# Tuning an antibody against a FeoA-like protein

The starting design was an antibody Fv, a pair of heavy-chain and light-chain variable domains, seated around a loop of a bacterial ferrous iron transporter FeoA-like domain-containing protein. Every structure and binding outcome here was predicted by computation, and none was measured.

Target: MLFWPVCVGSSHFRIFNKKEFMIPFATQKLMSLWNLKEKEIAIICGLSENIPDRYRRRLRELGFHVDEKVLCVKRTFAGGPRLYRIGNCVYSLERDIADAIEVRKEIL

Starting design: VH: QVQLKESGPGLVAPSQSLSITCTVSGFSSKRYLVHWVRQPPGKGLEWLGIINDEDEIKYDSALMSRLSISKDNSKSQVFLKMNSLQSTDTAMYYCASIYYASGLHKVYWGQGTLVTVSA VL: DVLMTQTPLSLPVSLGDQASISCRSSQISIDVLGITPVEWYLQKPGQSPKLLIYKASNRESGVPDRFSGSGSGTDFTLKISGVEAEDLGVYYCFQMLDDHFTFGGGTQLEIK

In silico complex, binder last:
Amino acid sequence: MLFWPVCVGSSHFRIFNKKEFMIPFATQKLMSLWNLKEKEIAIICGLSENIPDRYRRRLRELGFHVDEKVLCVKRTFAGGPRLYRIGNCVYSLERDIADAIEVRKEIL
Amino acid sequence: QVQLKESGPGLVAPSQSLSITCTVSGFSSKRYLVHWVRQPPGKGLEWLGIINDEDEIKYDSALMSRLSISKDNSKSQVFLKMNSLQSTDTAMYYCASIYYASGLHKVYWGQGTLVTVSA
Amino acid sequence: DVLMTQTPLSLPVSLGDQASISCRSSQISIDVLGITPVEWYLQKPGQSPKLLIYKASNRESGVPDRFSGSGSGTDFTLKISGVEAEDLGVYYCFQMLDDHFTFGGGTQLEIK
Repeated sequence: MLFWPVCVGSSHFRIFNKKEFMIPFATQKLMSLWNLKEKEIAIICGLSENIPDRYRRRLRELGFHVDEKVLCVKRTFAGGPRLYRIGNCVYSLERDIADAIEVRKEIL
Repeated sequence: QVQLKESGPGLVAPSQSLSITCTVSGFSSKRYLVHWVRQPPGKGLEWLGIINDEDEIKYDSALMSRLSISKDNSKSQVFLKMNSLQSTDTAMYYCASIYYASGLHKVYWGQGTLVTVSA
Repeated sequence: DVLMTQTPLSLPVSLGDQASISCRSSQISIDVLGITPVEWYLQKPGQSPKLLIYKASNRESGVPDRFSGSGSGTDFTLKISGVEAEDLGVYYCFQMLDDHFTFGGGTQLEIK
């Protein structure tokens, strides 16, 4: 399992609008990060125990924390690794790793 | 021991429809992609379409008005349907599965099924 | 429309020779991830195609070292050092870009 960290050299700070997260939790749909569509944003809910603990610790070190925003930057149709942004960093994740990251997408 | 097997009608009359089933076995999950490819006798490989691991579908642009791909995950089957057959649709039809894991890239092909469109 | 042009169409060789097969894409073959999604297949008579090379230069597991792939951009090459009888058949390049999935026309490798 490979982590592919690519940190862009930007000190860009994203302003997070708290009101946009006031959706009742009973209507939120849980999904794997792998299923997030290109240009969609989701909120990290947890890391699955389906991967070794050393990989879960590494993901946390990279910024994959509960309640963090993650953006699907790019994906291909034919199932190669996908690019995700957490904060200022972009990571290339293989399916097995991205499937272990649980997220919720805001649905109105 | 991943295996794919195509099952098709063999002989079909012109203007009729073709239906081929690709049965997929040996994967530990249903997270696989399937290409459909054909090969007319004595000619090269022609890509027809793909269904990815999220059930999204793409078709060859020239054939898309006649093609339909679908999947039944409970039976591990993928279906190709083609309408308005012509003699030029005579070919060996293959399904091929792509499997990705960390550090692995595997492609599995079925043995193919010959479909003959005979006037 | 994107074309994958293979040359030569027929490549007669003697056993032990080096063979070189070219494939040219009419567009740059780099996907949205920056990966070159070019594959090489061998189809032996009466058999289904078999993957040899993926991502332009990576050998599939179990493929002999005498097969090597190279190239980037629009031009790709498959080389076979020391051709053996089991290498005879038709070689295809294949491109898996999101807006086009395309086989080359094929190259028949045959004994002189």

Numbering is sequential along each chain. The target loop ran from Arg75 to Pro81, with Phe77 and Ala78 nestled against heavy-chain CDR-H2 and light-chain CDR-L3. Acidic CDR-H2 residues paired with the target's Lys37, Arg75, Arg82 and Arg95, while CDR-L1 lay across its Lys74, Thr76, Pro81 and Leu83. This design served as the first lead.

## Trial 1: heavy-chain D53R and light-chain D31A

Heavy-chain D53R with light-chain D31A rendered the binder less potent in the prediction. Heavy-chain Asp53 had formed a salt bridge with target Arg95 and a hydrogen bond with target Trp34, while light-chain Asp31 had rested on target Thr76. The variant could not be placed reliably, so repulsion between the new arginine and Arg95 is only a plausible explanation.

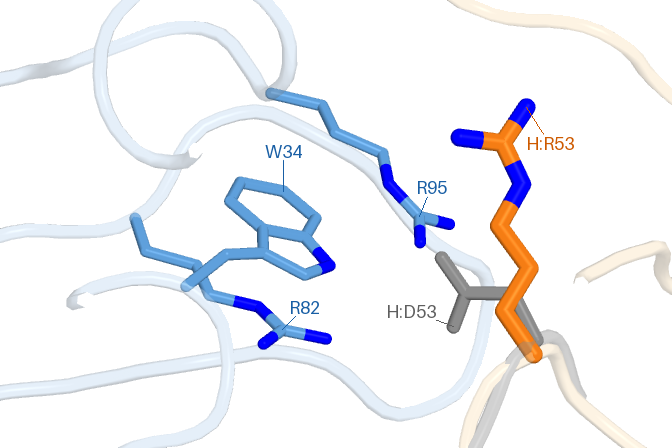
Heavy-chain D53R overlaid on the earlier pose, with the old side chain gray, the new one orange, and target Trp34, Arg82 and Arg95 blue. These views use one predicted model apiece and draw its polar contacts as dashes; a bond that most other predictions lack is treated as absent in the text.

## Trial 2: heavy-chain E56Y and Y100H

What heavy-chain E56Y and Y100H produced was weaker predicted binding. Glu56 in CDR-H2 had paired with target Lys37 and Arg75, and Tyr100 in CDR-H3 had hydrogen-bonded to the backbone of target Ala78. No dependable pose emerged, but a neutral tyrosine cannot replace a glutamate's salt bridges, which may have contributed.

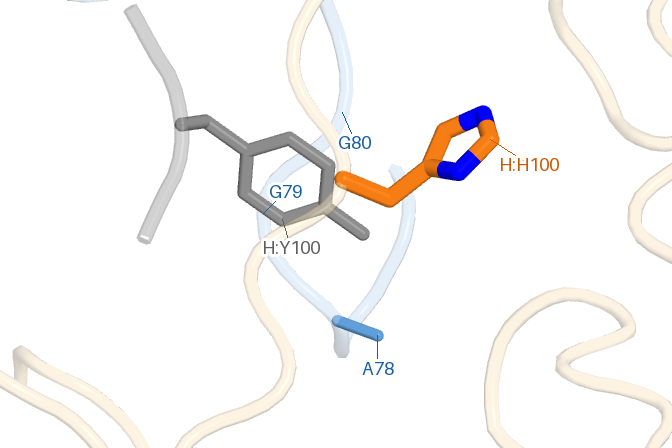
Heavy-chain Y100H overlaid on the earlier pose, beside target Ala78, Gly79 and Gly80.

## Trial 3: heavy-chain N52W and light-chain L33Q

With heavy-chain N52W and light-chain L33Q, the binder was expected to bind far less tightly. Heavy-chain Asn52 had hydrogen-bonded to the backbone of target Phe77, and light-chain Leu33 had covered target Lys74, Thr76, Pro81 and Leu83. Tryptophan may have crowded the loop, and polar glutamine may have suited that largely nonpolar patch poorly, though the new arrangement was uncertain.

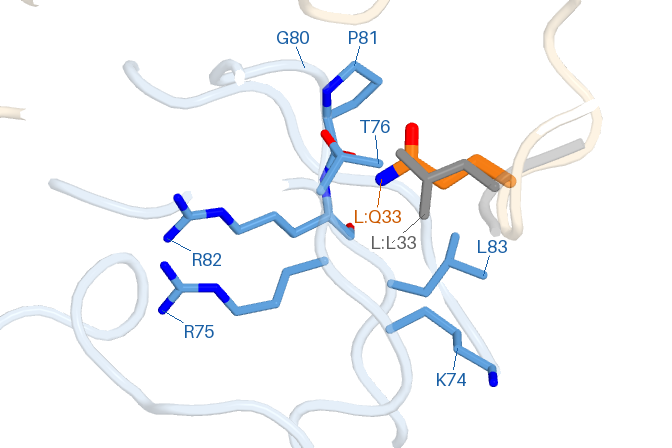
Light-chain L33Q overlaid on the earlier pose, near target Lys74, Thr76, Pro81 and Leu83.

## Trial 4: heavy-chain D53Q and Y100T

Heavy-chain D53Q and Y100T left the binder's predicted potency about the same, and neither was kept. Gln53 gave up the bonds to target Trp34 and Arg95, and Thr100 lost the hydrogen bond to target Ala78. Elsewhere, heavy-chain Arg31 gained a hydrogen bond to target Asn35, and heavy-chain Glu54 settled against target Arg75, perhaps compensating.

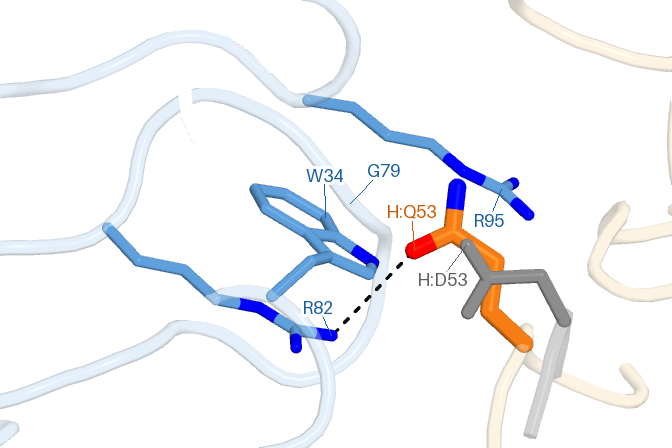
Heavy-chain D53Q with target Trp34, Gly79, Arg82 and Arg95.

## Trial 5: heavy-chain E54K and S102N

Heavy-chain E54K and S102N produced much weaker computed binding. Glu54 had formed salt bridges with target Arg75 and Arg82, whereas Ser102 in CDR-H3 had only grazed the target. The variant lacked a trustworthy pose, but a lysine facing those arginines would probably turn attraction into repulsion.

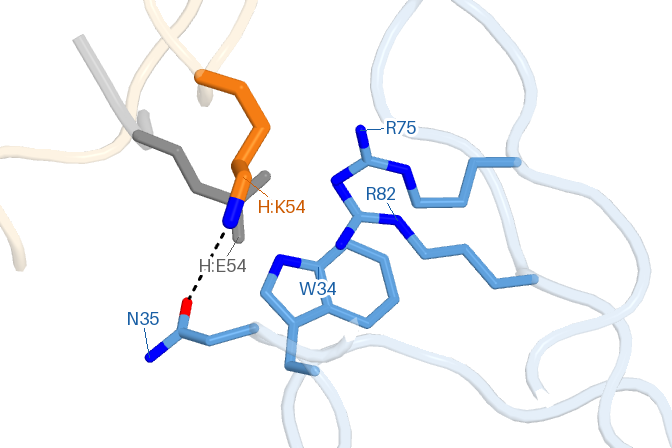
Heavy-chain E54K with target Trp34, Asn35, Arg75 and Arg82.

## Trial 6: heavy-chain N52M and D53Q

With heavy-chain N52M and D53Q, the binder was expected to hold the target far less tightly. Its placement was unresolved, but methionine could not have reproduced Asn52's hydrogen bond to the backbone of target Phe77. Because D53Q had been tolerated in trial 4, suspicion fell on N52M, or on altering these neighbors together.

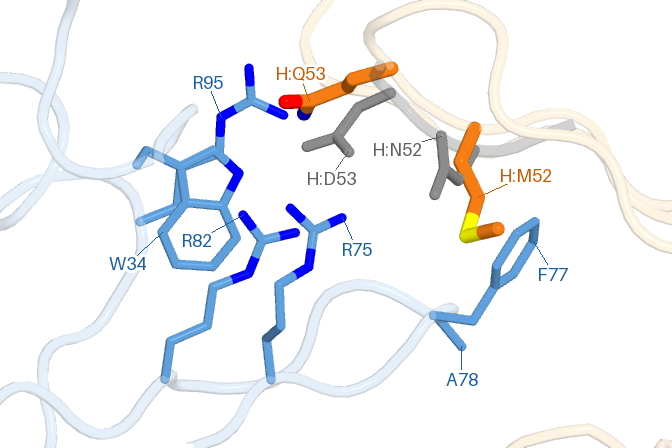
Heavy-chain N52M and D53Q overlaid on the earlier pose, near target Trp34, Phe77 and Arg95.

## Trial 7: heavy-chain E54L and E56V

Heavy-chain E54L and E56V made the modelled binder less potent. Between them, the glutamates had engaged target Lys37, Arg75 and Arg82. No convincing complex was predicted, but hydrophobic replacements would leave those positive charges without partners, a likely reason for the decline.

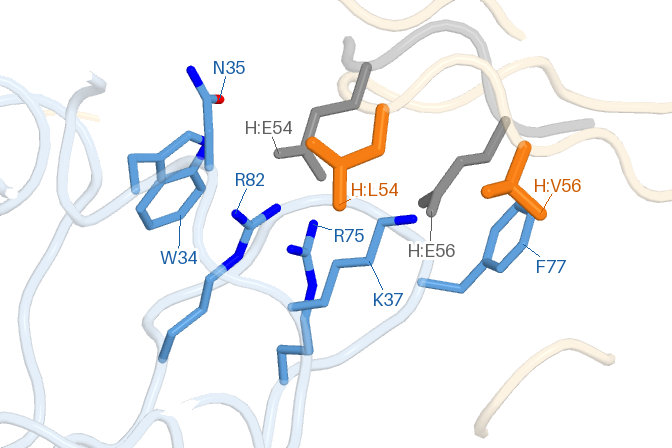
Heavy-chain E54L and E56V near target Lys37, Arg75, Phe77 and Arg82.

## Trial 8: heavy-chain S102L and light-chain V32S

What heavy-chain S102L and light-chain V32S produced was weaker predicted binding. Heavy-chain Ser102 had brushed target Leu2, Glu94 and Asp96, and light-chain Val32 had leaned on target Lys74. Leucine may have been unwelcome near the acids, or serine too small and polar to cover the lysine's hydrocarbon stem. The pose was too uncertain to tell.

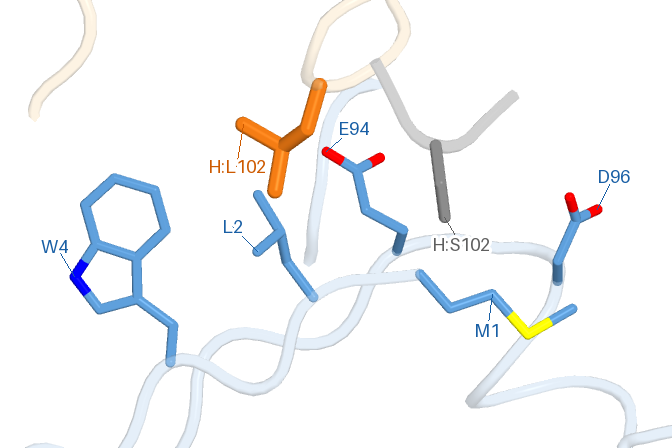
Heavy-chain S102L overlaid on the earlier pose, near target Leu2, Glu94 and Asp96.

## Trial 9: heavy-chain R31Y and light-chain D98V

With heavy-chain R31Y and light-chain D98V, the binder was expected to bind about as tightly, so the starting design remained the current lead. Arg31 in CDR-H1 had paired with target Asp96 and Asp99 while sitting near the like charge of target Arg95. Tyrosine kept the packing and hydrogen-bonded to Asp99, so lost attraction and relieved repulsion may have balanced. Light-chain Val98 dropped the aspartate's contacts with target Thr76 and Phe77.

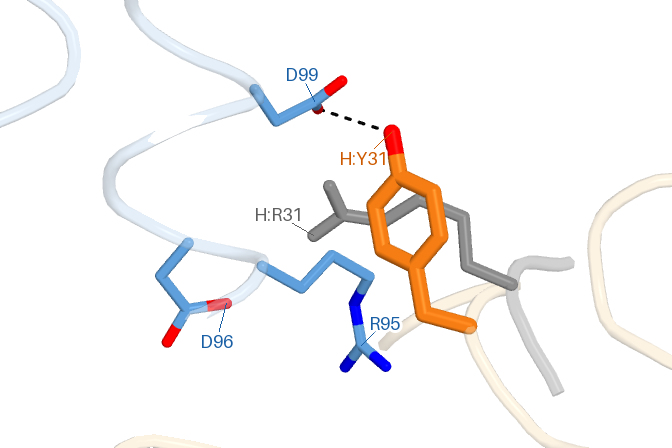
Heavy-chain R31Y with target Arg95, Asp96 and Asp99.

## Trial 10: heavy-chain I57T and light-chain V32F

Heavy-chain I57T with light-chain V32F rendered the binder more potent in the prediction, and this variant became the current lead. Where light-chain Val32 had reached only target Lys74, phenylalanine also covered Thr76 and Leu83. Heavy-chain residue 57 merely skimmed target Phe77 before and after, so the broader ring is the likelier explanation, though it was not tested alone.

The surroundings shifted too. Light-chain Asp99 gained packing against target Thr76 and Phe77 and a hydrogen bond to the latter's backbone. Heavy-chain Asn52 lost its hold on that phenylalanine, and heavy-chain Asp53 lost its bond to target Trp34.

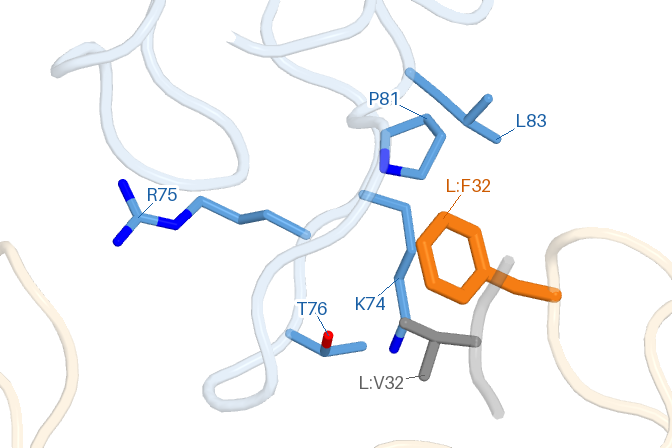
Light-chain V32F with target Lys74, Arg75, Thr76, Pro81 and Leu83.

## Trial 11: heavy-chain K58F and H105A

Heavy-chain K58F and H105A produced tighter computed binding, and both joined the current lead. Lys58 in CDR-H2 had already lain against target Phe77, and phenylalanine may have offered that ring a better, aromatic partner while removing a positive charge near a basic surface. Residue 105 in CDR-H3 made no lasting target contact in either form, though an indirect contribution remained possible.

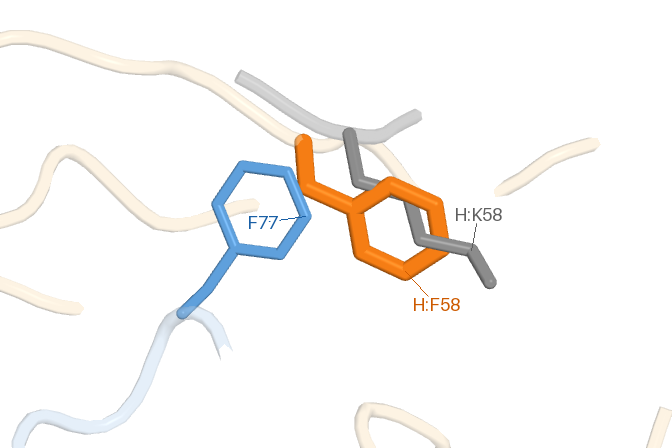
Heavy-chain K58F with target Phe77.

## Trial 12: heavy-chain L33V and L104I

With heavy-chain L33V and L104I, the binder was expected to bind about as tightly as the current lead, which stayed in place. Valine in CDR-H1 preserved leucine's contact with target Ala78, and heavy-chain Ile50 picked up packing there too. Residue 104 in CDR-H3 had no consistent contact either way. These conservative substitutions apparently disturbed little.

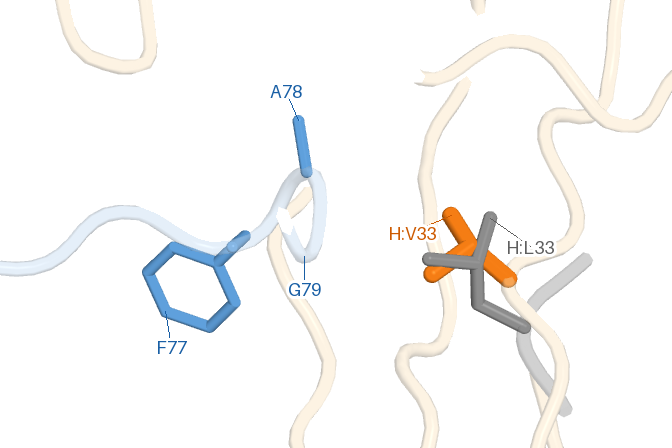
Heavy-chain L33V with target Phe77, Ala78 and Gly79.

## Trial 13: heavy-chain L33V and T57L

Heavy-chain L33V and T57L rendered the modelled binder far less potent. This time Val33 scarcely reached target Ala78, while Leu57, like threonine, only grazed target Phe77. Light-chain Asp99 lost its grip on target Thr76 and Phe77, although heavy-chain Asn52 regained Phe77 and heavy-chain Tyr100 made a backbone hydrogen bond with target Gly80. Since L33V had just been tolerated, T57L or the combination may have reseated the loop unfavorably.

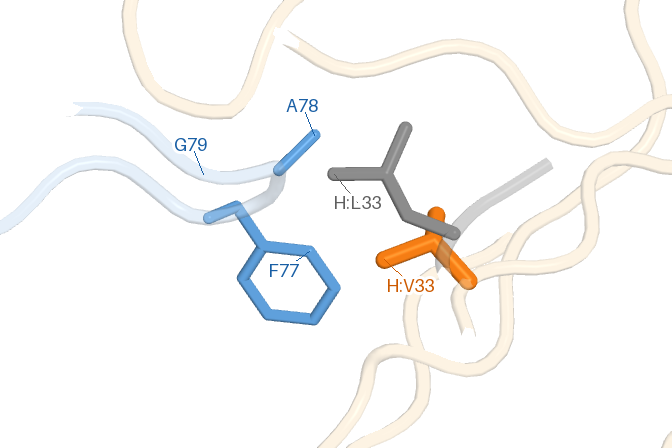
Heavy-chain L33V beside target Phe77, Ala78 and Gly79.

## Trial 14: heavy-chain Y100L and light-chain D99V

What heavy-chain Y100L and light-chain D99V produced was much weaker predicted binding. Heavy-chain Tyr100 had only marginal contacts in the current lead, whereas light-chain Asp99 sat against target Thr76 and hydrogen-bonded to the backbone of target Phe77. Valine's side chain cannot make that bond, a plausible cause that could not be checked without a reliable pose.

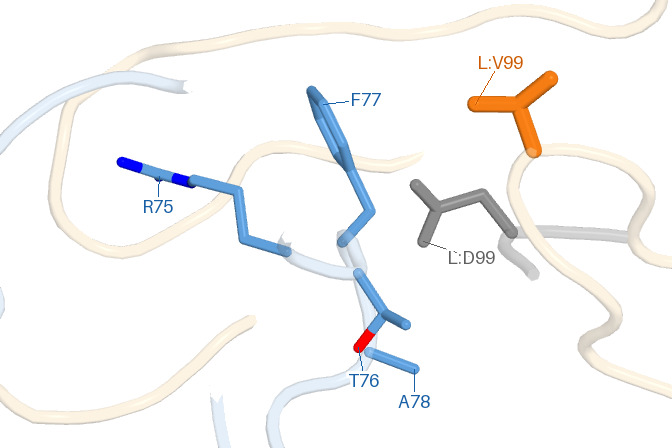
Light-chain D99V with target Arg75, Thr76, Phe77 and Ala78.

## Trial 15: heavy-chain S29A and N52D

With heavy-chain S29A and N52D, the binder was expected to bind far less tightly. Ser29 in CDR-H1 had only brushed target Arg95, and Asn52 by now just skirted target Arg75 and Phe77. The variant had no well-defined placement, and those slight contacts do not explain so large a loss.

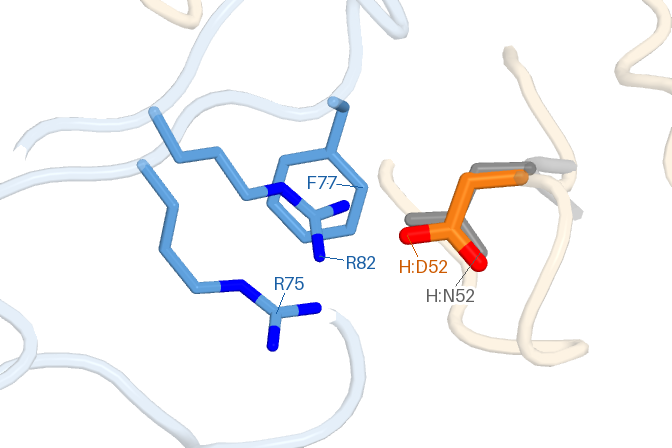
Heavy-chain N52D with target Arg75, Phe77 and Arg82.

## Trial 16: heavy-chain S102N and L104I

Heavy-chain S102N and L104I raised the binder's predicted potency, and both were carried forward. Asn102 kept the backbone hydrogen bond to target Glu94 that serine made in the current lead, and Ile104, like leucine, found no stable contact. Heavy-chain Ile50 gained packing against target Ala78, but it had also done so in trial 12 without benefit. The contacts therefore leave this improvement unexplained.

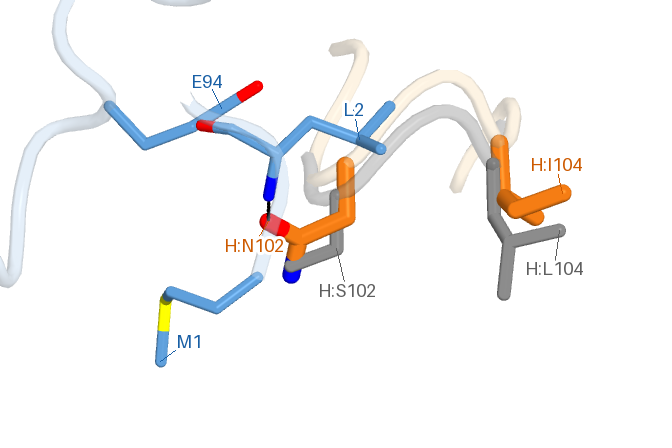
Heavy-chain S102N and L104I with target Met1, Leu2 and Glu94.

## The final design

The best design came from trial 16 and carried heavy-chain I57T, K58F, S102N, L104I and H105A, plus light-chain V32F. It was predicted to bind far better than the starting design, with moderate confidence in the modelled interface.

Final design: VH: QVQLKESGPGLVAPSQSLSITCTVSGFSSKRYLVHWVRQPPGKGLEWLGIINDEDETFYDSALMSRLSISKDNSKSQVFLKMNSLQSTDTAMYYCASIYYANGIAKVYWGQGTLVTVSA VL: DVLMTQTPLSLPVSLGDQASISCRSSQISIDFLGITPVEWYLQKPGQSPKLLIYKASNRESGVPDRFSGSGSGTDFTLKISGVEAEDLGVYYCFQMLDDHFTFGGGTQLEIK

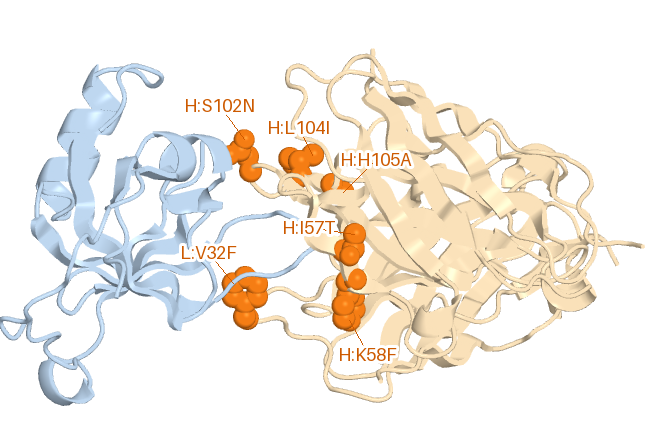
The whole final complex, with the target pale blue, the binder pale orange and side chains that differ from the start as orange spheres.

## What this target wants from a binder

The predictions favored nonpolar cover for the target's Phe77 and Ala78, supplied by heavy-chain Leu33, Ile50 and Phe58 and light-chain Phe101. Light-chain Phe32 and Leu33 did the same for the patch around target Leu83. Aromatic rings at heavy-chain 58 and light-chain 32 both accompanied gains, although each arrived with another substitution.

They also favored polar partners around that core: heavy-chain Glu54 and Glu56 facing target Lys37, Arg75 and Arg82, and light-chain Asp99 accepting a hydrogen bond from the loop's backbone. Heavy-chain positions 31 and 53 were more forgiving, tolerating tyrosine and glutamine respectively in some pairings.

The changes to avoid, all inferred from paired substitutions, were positive charge at heavy-chain 53 or 54, loss of the CDR-H2 glutamates, polar residues at light-chain 32 or 33, valine at light-chain 99 and leucine at heavy-chain 57. The predictions also favored leaving heavy-chain Asn52 alone, since every variant that replaced it fared far worse, even when its contacts looked slight.